We begin with an antibody Fv, a VH chain paired with a VL chain, modelled against a mostly helical surface of the C-terminal domain of FliG from Leptospira.

Here is the target: MSQEEDEELTLKSFEELSFFDNLALHYLCNETPPQTLALAFMVGDKKVCGSMLGVLEPKRRAFVHDLMTKQQDMPIEKKHAAAQGLLIIAEGLITRKLIRKQGKFYFGTERQ

And here is the starting design: VH: QITLKESGPTLVKPTQTLTLTCTVSGFLSPKSAFHWIRQPPGKALEWLGVIELLEINTYNAAFMSRLTITKDNSKNQVVLTMNNMDPVDTATYYCARSGLALNFFRYWGQGTLVTVSS VL: DIQMTQSPSSLSASVGDRVTITCKASQDVYYKLAWYQQKPGKAPKLLIYDASNLQTGVPDRFSGSGYGTDFTFTISSLQPEDIATYFCQQYDSTPPTFGQGTKLEIK

Modelled complex:
Amino acid sequence: MSQEEDEELTLKSFEELSFFDNLALHYLCNETPPQTLALAFMVGDKKVCGSMLGVLEPKRRAFVHDLMTKQQDMPIEKKHAAAQGLLIIAEGLITRKLIRKQGKFYFGTERQ
Amino acid sequence: QITLKESGPTLVKPTQTLTLTCTVSGFLSPKSAFHWIRQPPGKALEWLGVIELLEINTYNAAFMSRLTITKDNSKNQVVLTMNNMDPVDTATYYCARSGLALNFFRYWGQGTLVTVSS
Amino acid sequence: DIQMTQSPSSLSASVGDRVTITCKASQDVYYKLAWYQQKPGKAPKLLIYDASNLQTGVPDRFSGSGYGTDFTFTISSLQPEDIATYFCQQYDSTPPTFGQGTKLEIK
């Protein structure tokens, strides 16, 4: 396989992240580079982005806000590519079973 | 099967620029990230940097002033350029592949020893 | 940078023994810890990712556990082919950093 886990993608759109619980969003935010989060948040669904910012620890949230300001002039195609990258990262978390799908909802897996 | 192979000079003089090429089997996937990691003889691995989605490069701050990582999709190559080499930079240099935003390394090249000396 | 401290730096054990290696991170890395095996002259081989997930093709005598700063790697029954150096590596923050390694020898 040319990929870590090269299976059919489960996520079809950014809006599906609205069905992620807080632990799933925490894993997603925690694994996504802050530059990618900042770019994705400029073009992503505002309620989803708000929820994701809300699960970040305060220092990480402040850093992402700063990057959003500094990267505001990035080309729109790069912002959309970052949003797509966020979905790819989320698929990786699902494949690694840190996030589990039940119906249309996605739940983070408790780690002990 | 994914394979990675490093190529380039094995001997470099101090102050010279090192250029290493990692050739990847197949094509460079946008779902993957490609890294350069080195291991000085008898010492721990040191991560140098990564190129991933959007060709956003992240470099280890300790080397950032001397490093450039680029990729050439037409040749399936990832290229490391490291300026101003010093004998302390003598190490085995590996290219490695990870998932996007995942900085653990499932696939490694065989590595190439680069000796920096007069 | 996050420092990774491994214990012990070396150990000698007999075939069939249970071997335990620990790794401590200087700050919280959550589940984002990997274990590698490296034999002389070879690239590292990934054994465990996400602290406890066994990489495909790795024998189940290898296991890992931990969360946060304290991590444990175990070989349940040591085999002759397990002679190697073992490294932990965090990937929570940039740069990802490696432990100094534990050299494992057979008595």

Numbering runs sequentially along each chain. Binder residues carry VH or VL, and the others belong to the target. Every structure and every effect on binding here is computed rather than measured.

The third VH loop lies across a hydrophobic patch, with VH L100 on target G85, I88 and I89, VH A101 on P33 and I89, and VH L102 reaching R96. The VL side is more polar: VL Y31 hydrogen-bonds to target E31, VL K32 does so to N30, and VL D50 pairs with R96. We compare each trial with the parent sequence, meaning the best design so far.

The first trial is VH L53S/F104Q, and on this prediction binding would be about the same. VH L53 only grazes target A81 and G85, and serine makes no lasting contact. At VH 104, glutamine brushes R96 much as phenylalanine does, while VL Y49 and VL N53 pick up contacts with that arginine. Both replaced side chains seem peripheral, and we keep the parent sequence.

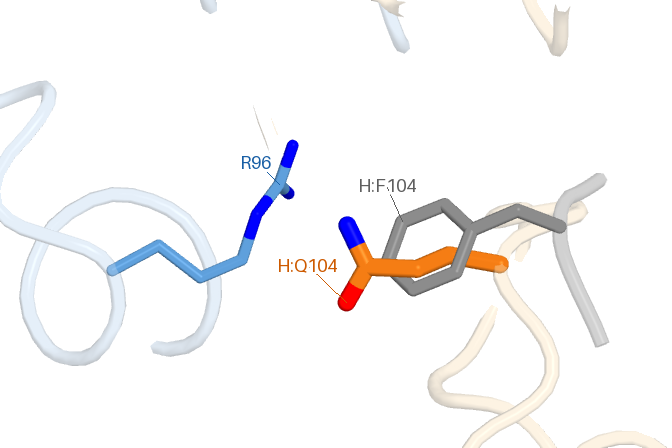
VH F104Q beside target R96, with the old side chain gray, the new one orange and target residues blue, as in all the close-ups. Throughout, dashed lines are the polar contacts of just the one model drawn; the description keeps to bonds found in a majority of the models.

Next is VL D50V, which one would expect to bind far more weakly than the parent sequence. The aspartate, though close to the like charge of target E31, forms a salt bridge with R96 and a backbone hydrogen bond to R111. With valine, the binder cannot be placed reliably. The likely reason is that valine offers the arginine no counter-charge.

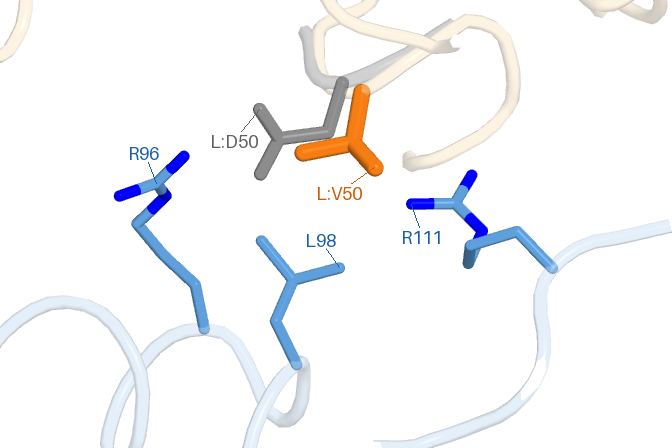
VL D50V, laid onto the earlier design's pose, with target R96, L98 and R111.

With VH K31Q, the predicted grip is hardly tighter or looser than before. Lysine rests against target I88, and so does glutamine. This suggests that the contact uses the carbon stem they share and does not need the charge.

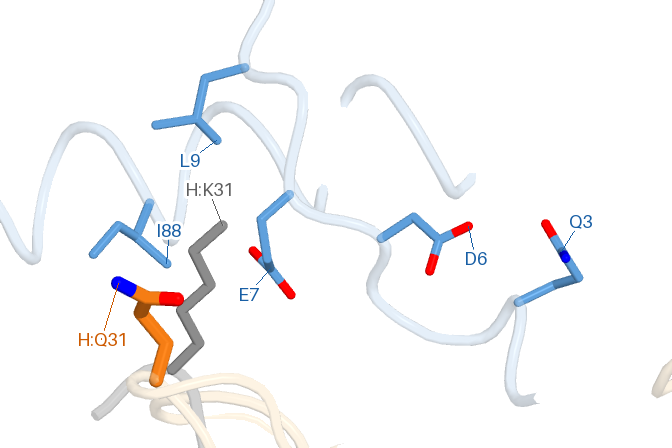
VH K31Q with target Q3, D6, E7, L9 and I88.

VH R97K, on this prediction, would also make little difference. Neither residue holds a steady contact with the target. Elsewhere, VL Y49 and VL N53 engage R96, while VL K32 loses its hydrogen bond to the N30 backbone, changes that may offset each other.

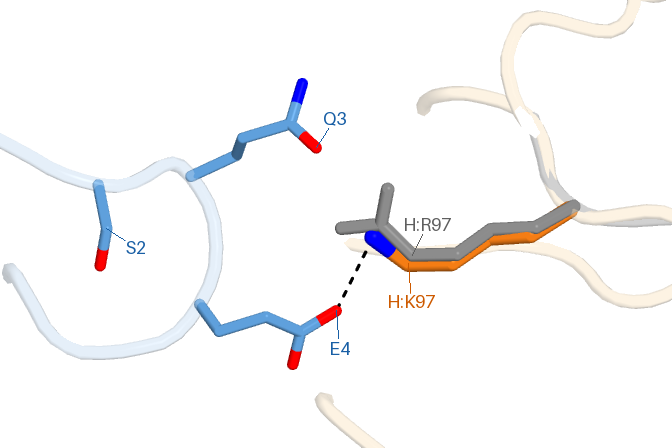
VH R97K with target S2, Q3 and E4.

One would expect VL Y31M to bind much more weakly. The tyrosine does two jobs, lying against target Y27, E31 and L98 and hydrogen-bonding to E31. Methionine is hydrophobic but has neither ring nor hydroxyl, and this variant settles into no dependable arrangement.

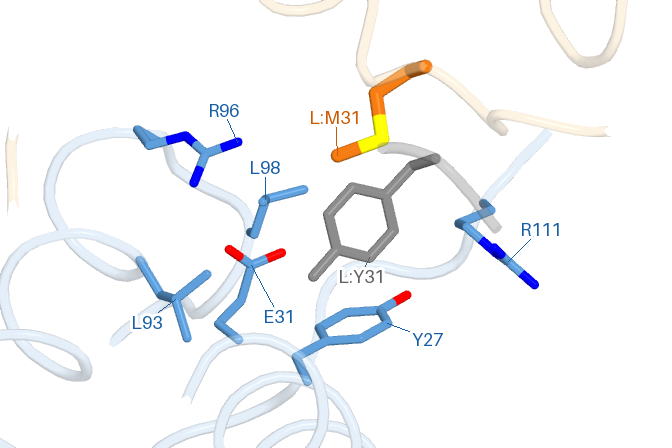
VL Y31M with target Y27, E31, L93, R96, L98 and R111.

With VL Y31L, the modelled grip is again far looser. Leucine cannot supply the tyrosine's hydrogen bond or flat face, and the binder's placement is too uncertain to read new contacts from. Together, these variants suggest that hydrophobic bulk is not enough here, though they do not separate the ring's role from the hydroxyl's.

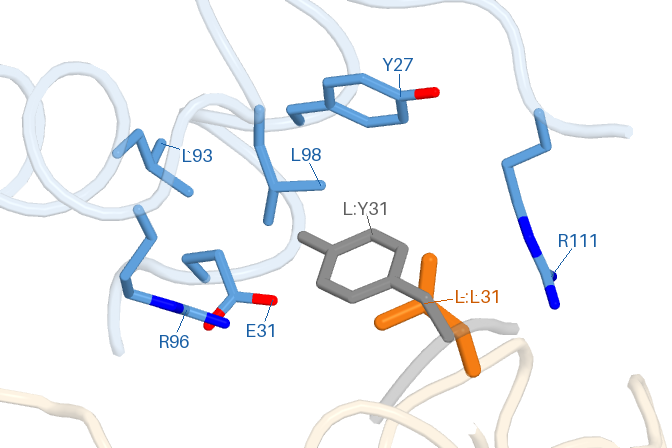
VL Y31L amid target Y27, E31, L93, R96, L98 and R111.

Now take VH K31N/VL K32A, predicted to make binding far weaker. In the parent sequence, VH K31 leans on target I88, while VL K32 hydrogen-bonds to N30 and lies against N30 and E31. The variant gives no trustworthy pose. Since VH 31 tolerates glutamine, suspicion falls on the VL alanine, but neither replacement is tested alone.

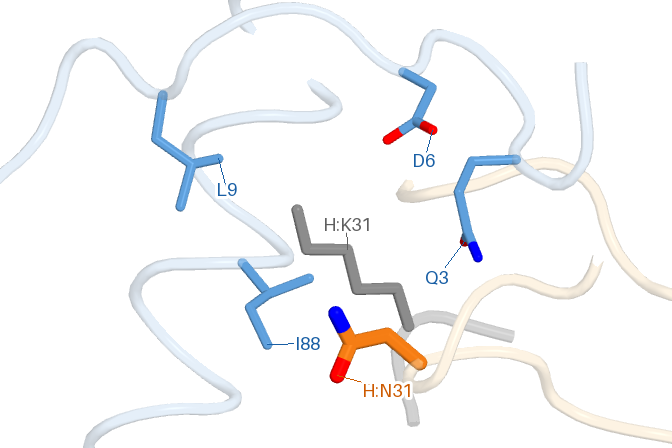
VH K31N, laid onto the earlier design's pose, with target Q3, D6, L9 and I88.

One would expect VH E55L to bind far more tightly than the parent sequence. The glutamate has no stable partner, whereas leucine settles against target T36, and neighbouring VH L54 gains contact with Q84. Plausibly, a nonpolar side chain can lie against this helix where an unpaired charge would rather stay in water. This variant becomes the parent sequence.

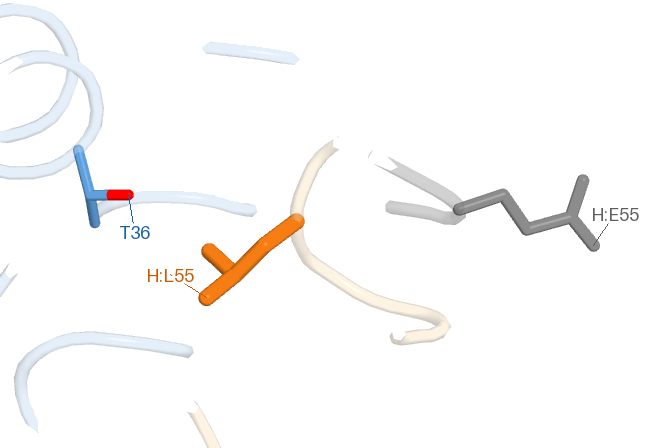
VH E55L beside target T36, with the old binder laid onto the new pose.

With VH P30W/L55T, the computed grip is looser than before. Tryptophan covers target Q84 and I88, where proline only skims I88. Threonine, however, scarcely reaches T36, and VH L54 loses Q84. Giving up the leucine's packing may be the cost, although the tryptophan could contribute too. We carry neither forward.

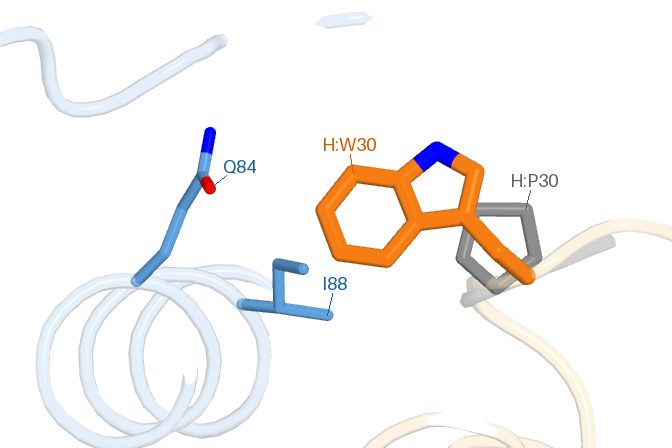
VH P30W with target Q84 and I88.

On this prediction, VH S32R/I56D would make binding stronger. Neither old residue has a steady target contact. The new arginine lies against target E5, the aspartate just reaches K78, and VH R97 gains a salt bridge with E5. Each replacement puts a charge near an opposite one, which probably helps, but we cannot divide the credit. Both enter the parent sequence.

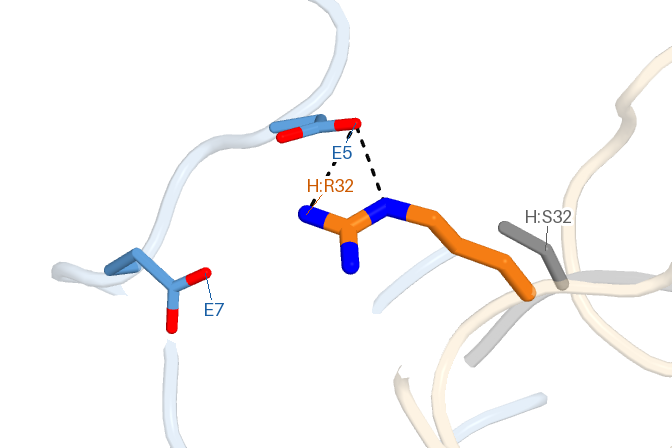
VH S32R with target E5 and E7.

One would expect VH G99W to bind more tightly than that new parent sequence. Glycine makes no lasting contact, while tryptophan spreads over target I88, E91 and G92 and hydrogen-bonds to the I88 backbone. A helical glycine such as G92 leaves room that may suit a flat ring. VH L54 also gains contact with A81. Those gains apparently outweigh the packing lost between VH R32 and E5, VH L100 and I89, and VH F104 and R96. We keep the tryptophan.

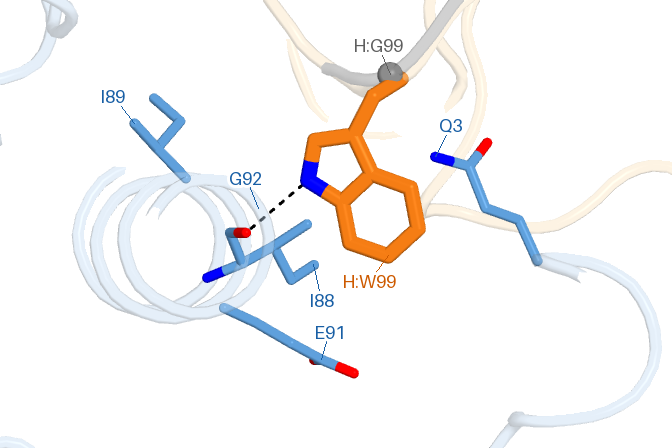
VH G99W with target Q3, I88, I89, E91 and G92.

With VL N53S, the predicted grip is essentially unchanged. Asparagine only brushes target R96 and R111, and serine brushes R111 alone. VH R32 gains a salt bridge with D6 and VL K32 adds contact with N30, but without evident benefit, so the parent sequence stands.

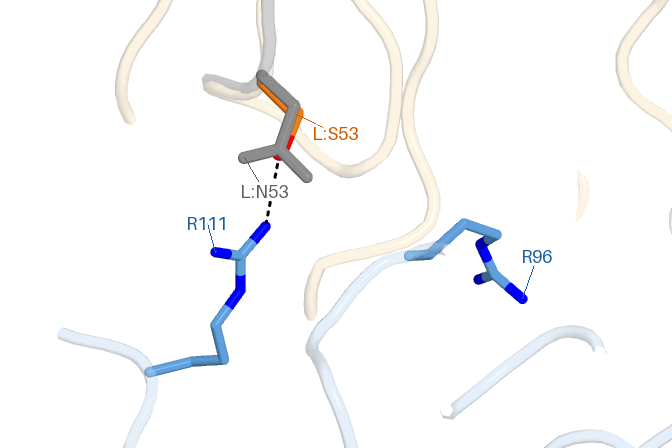
VL N53S with target R96 and R111.

VL D50E, on this prediction, would weaken binding. Glutamate retains the salt bridge to target R96 and the backbone hydrogen bond to R111, and adds packing against R96 and L98. But its charge sits near E31, and VL S52 loses its hydrogen bond to R111, even as VL Y31 gains contact there. Recalling the valine, we can infer that both charge and length matter.

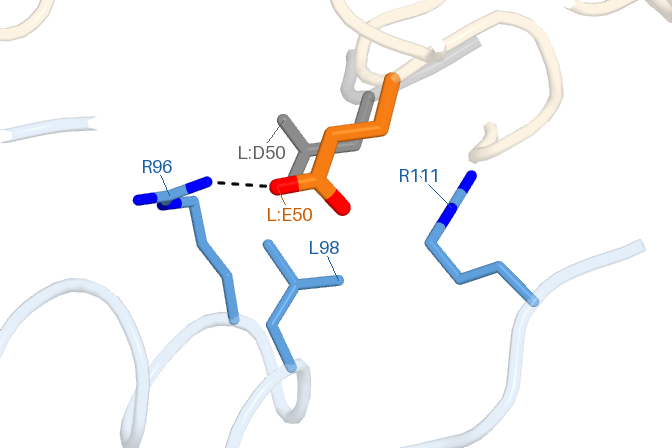
VL D50E with target R96, L98 and R111.

One would expect VH R32H/L100Y to bind about as tightly as the parent sequence. Histidine gives up the arginine's faint touch on target E4. Tyrosine keeps the leucine's contacts with G85 and I88 and adds I89, while VH F104 returns to R96. The replacements may each be neutral or may cancel, and neither is kept.

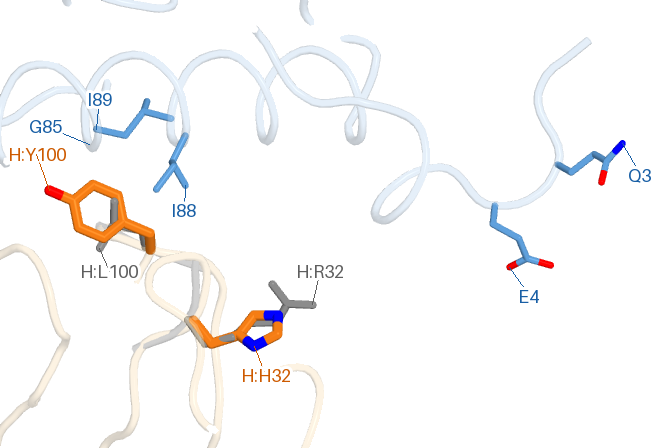
VH R32H/L100Y with target Q3, E4, G85, I88 and I89.

With VL K32N, the modelled grip is far looser than before. Lysine hydrogen-bonds to the backbone of target N30, whereas the shorter asparagine merely grazes R111. The binder shifts, and VH W99 loses its hydrogen bond to I88 and its packing on E91 and G92, meeting E4 instead. The lysine thus appears to hold the Fv in register, which also fits the earlier trial containing VL K32A.

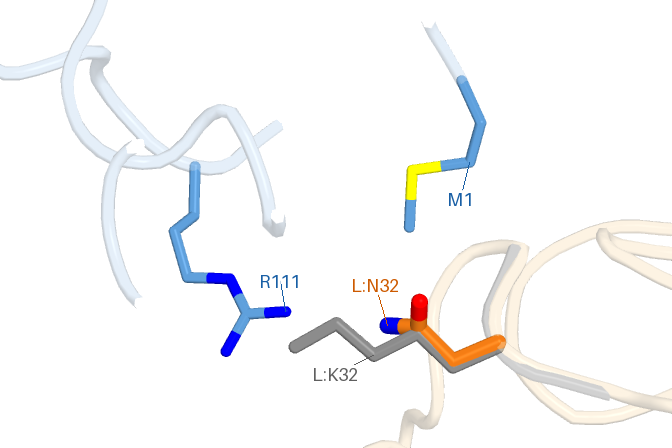
VL K32N with target M1 and R111, the old binder laid onto the new pose.

VH F27L is predicted to leave binding about the same. Neither side chain engages the target steadily, and a new salt bridge between VH R32 and target E7 brings no clear gain. The parent sequence stays.

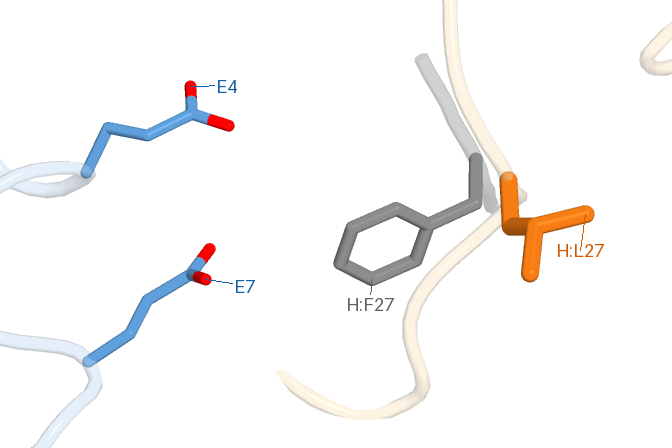
VH F27L with target E4 and E7.

The best design of the series therefore carries VH S32R/E55L/I56D/G99W, with VL unchanged. It is predicted to bind far better than the start, and its interface is modelled with confidence.

Here is its sequence: VH: QITLKESGPTLVKPTQTLTLTCTVSGFLSPKRAFHWIRQPPGKALEWLGVIELLLDNTYNAAFMSRLTITKDNSKNQVVLTMNNMDPVDTATYYCARSWLALNFFRYWGQGTLVTVSS VL: DIQMTQSPSSLSASVGDRVTITCKASQDVYYKLAWYQQKPGKAPKLLIYDASNLQTGVPDRFSGSGYGTDFTFTISSLQPEDIATYFCQQYDSTPPTFGQGTKLEIK

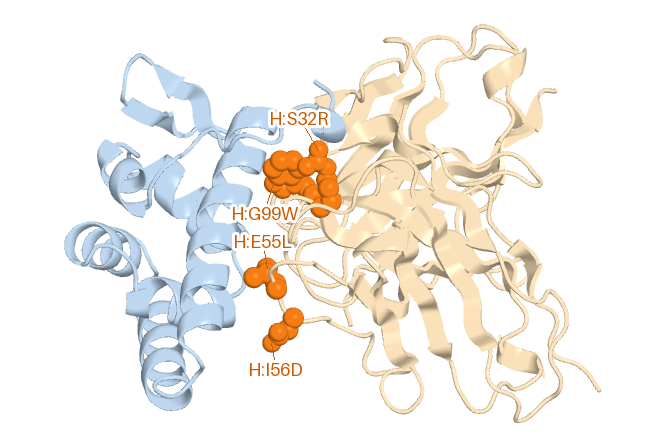
The whole final complex, with the target pale blue, the binder pale orange and the side chains that differ from the start as orange spheres.

So what does this target want? On VL, the predictions favor specific polar side chains: tyrosine at 31 against target Y27, E31 and L98, lysine at 32 reaching the N30 backbone, and aspartate at 50 paired with R96. On VH, they favor hydrophobic cover for the helices, with leucine at 55 on target T36 and tryptophan at 99 over I88, E91 and G92. They also favor, as a pair, VH R32 near the target's acidic N-terminal stretch and VH D56, which forms a salt bridge with K78 in the final model.

There appears to be latitude at VH 27, VH 31 and VL 53. What the predictions warn against is an aliphatic residue at VL 31, a shorter side chain at VL 32, and a nonpolar or longer one at VL 50.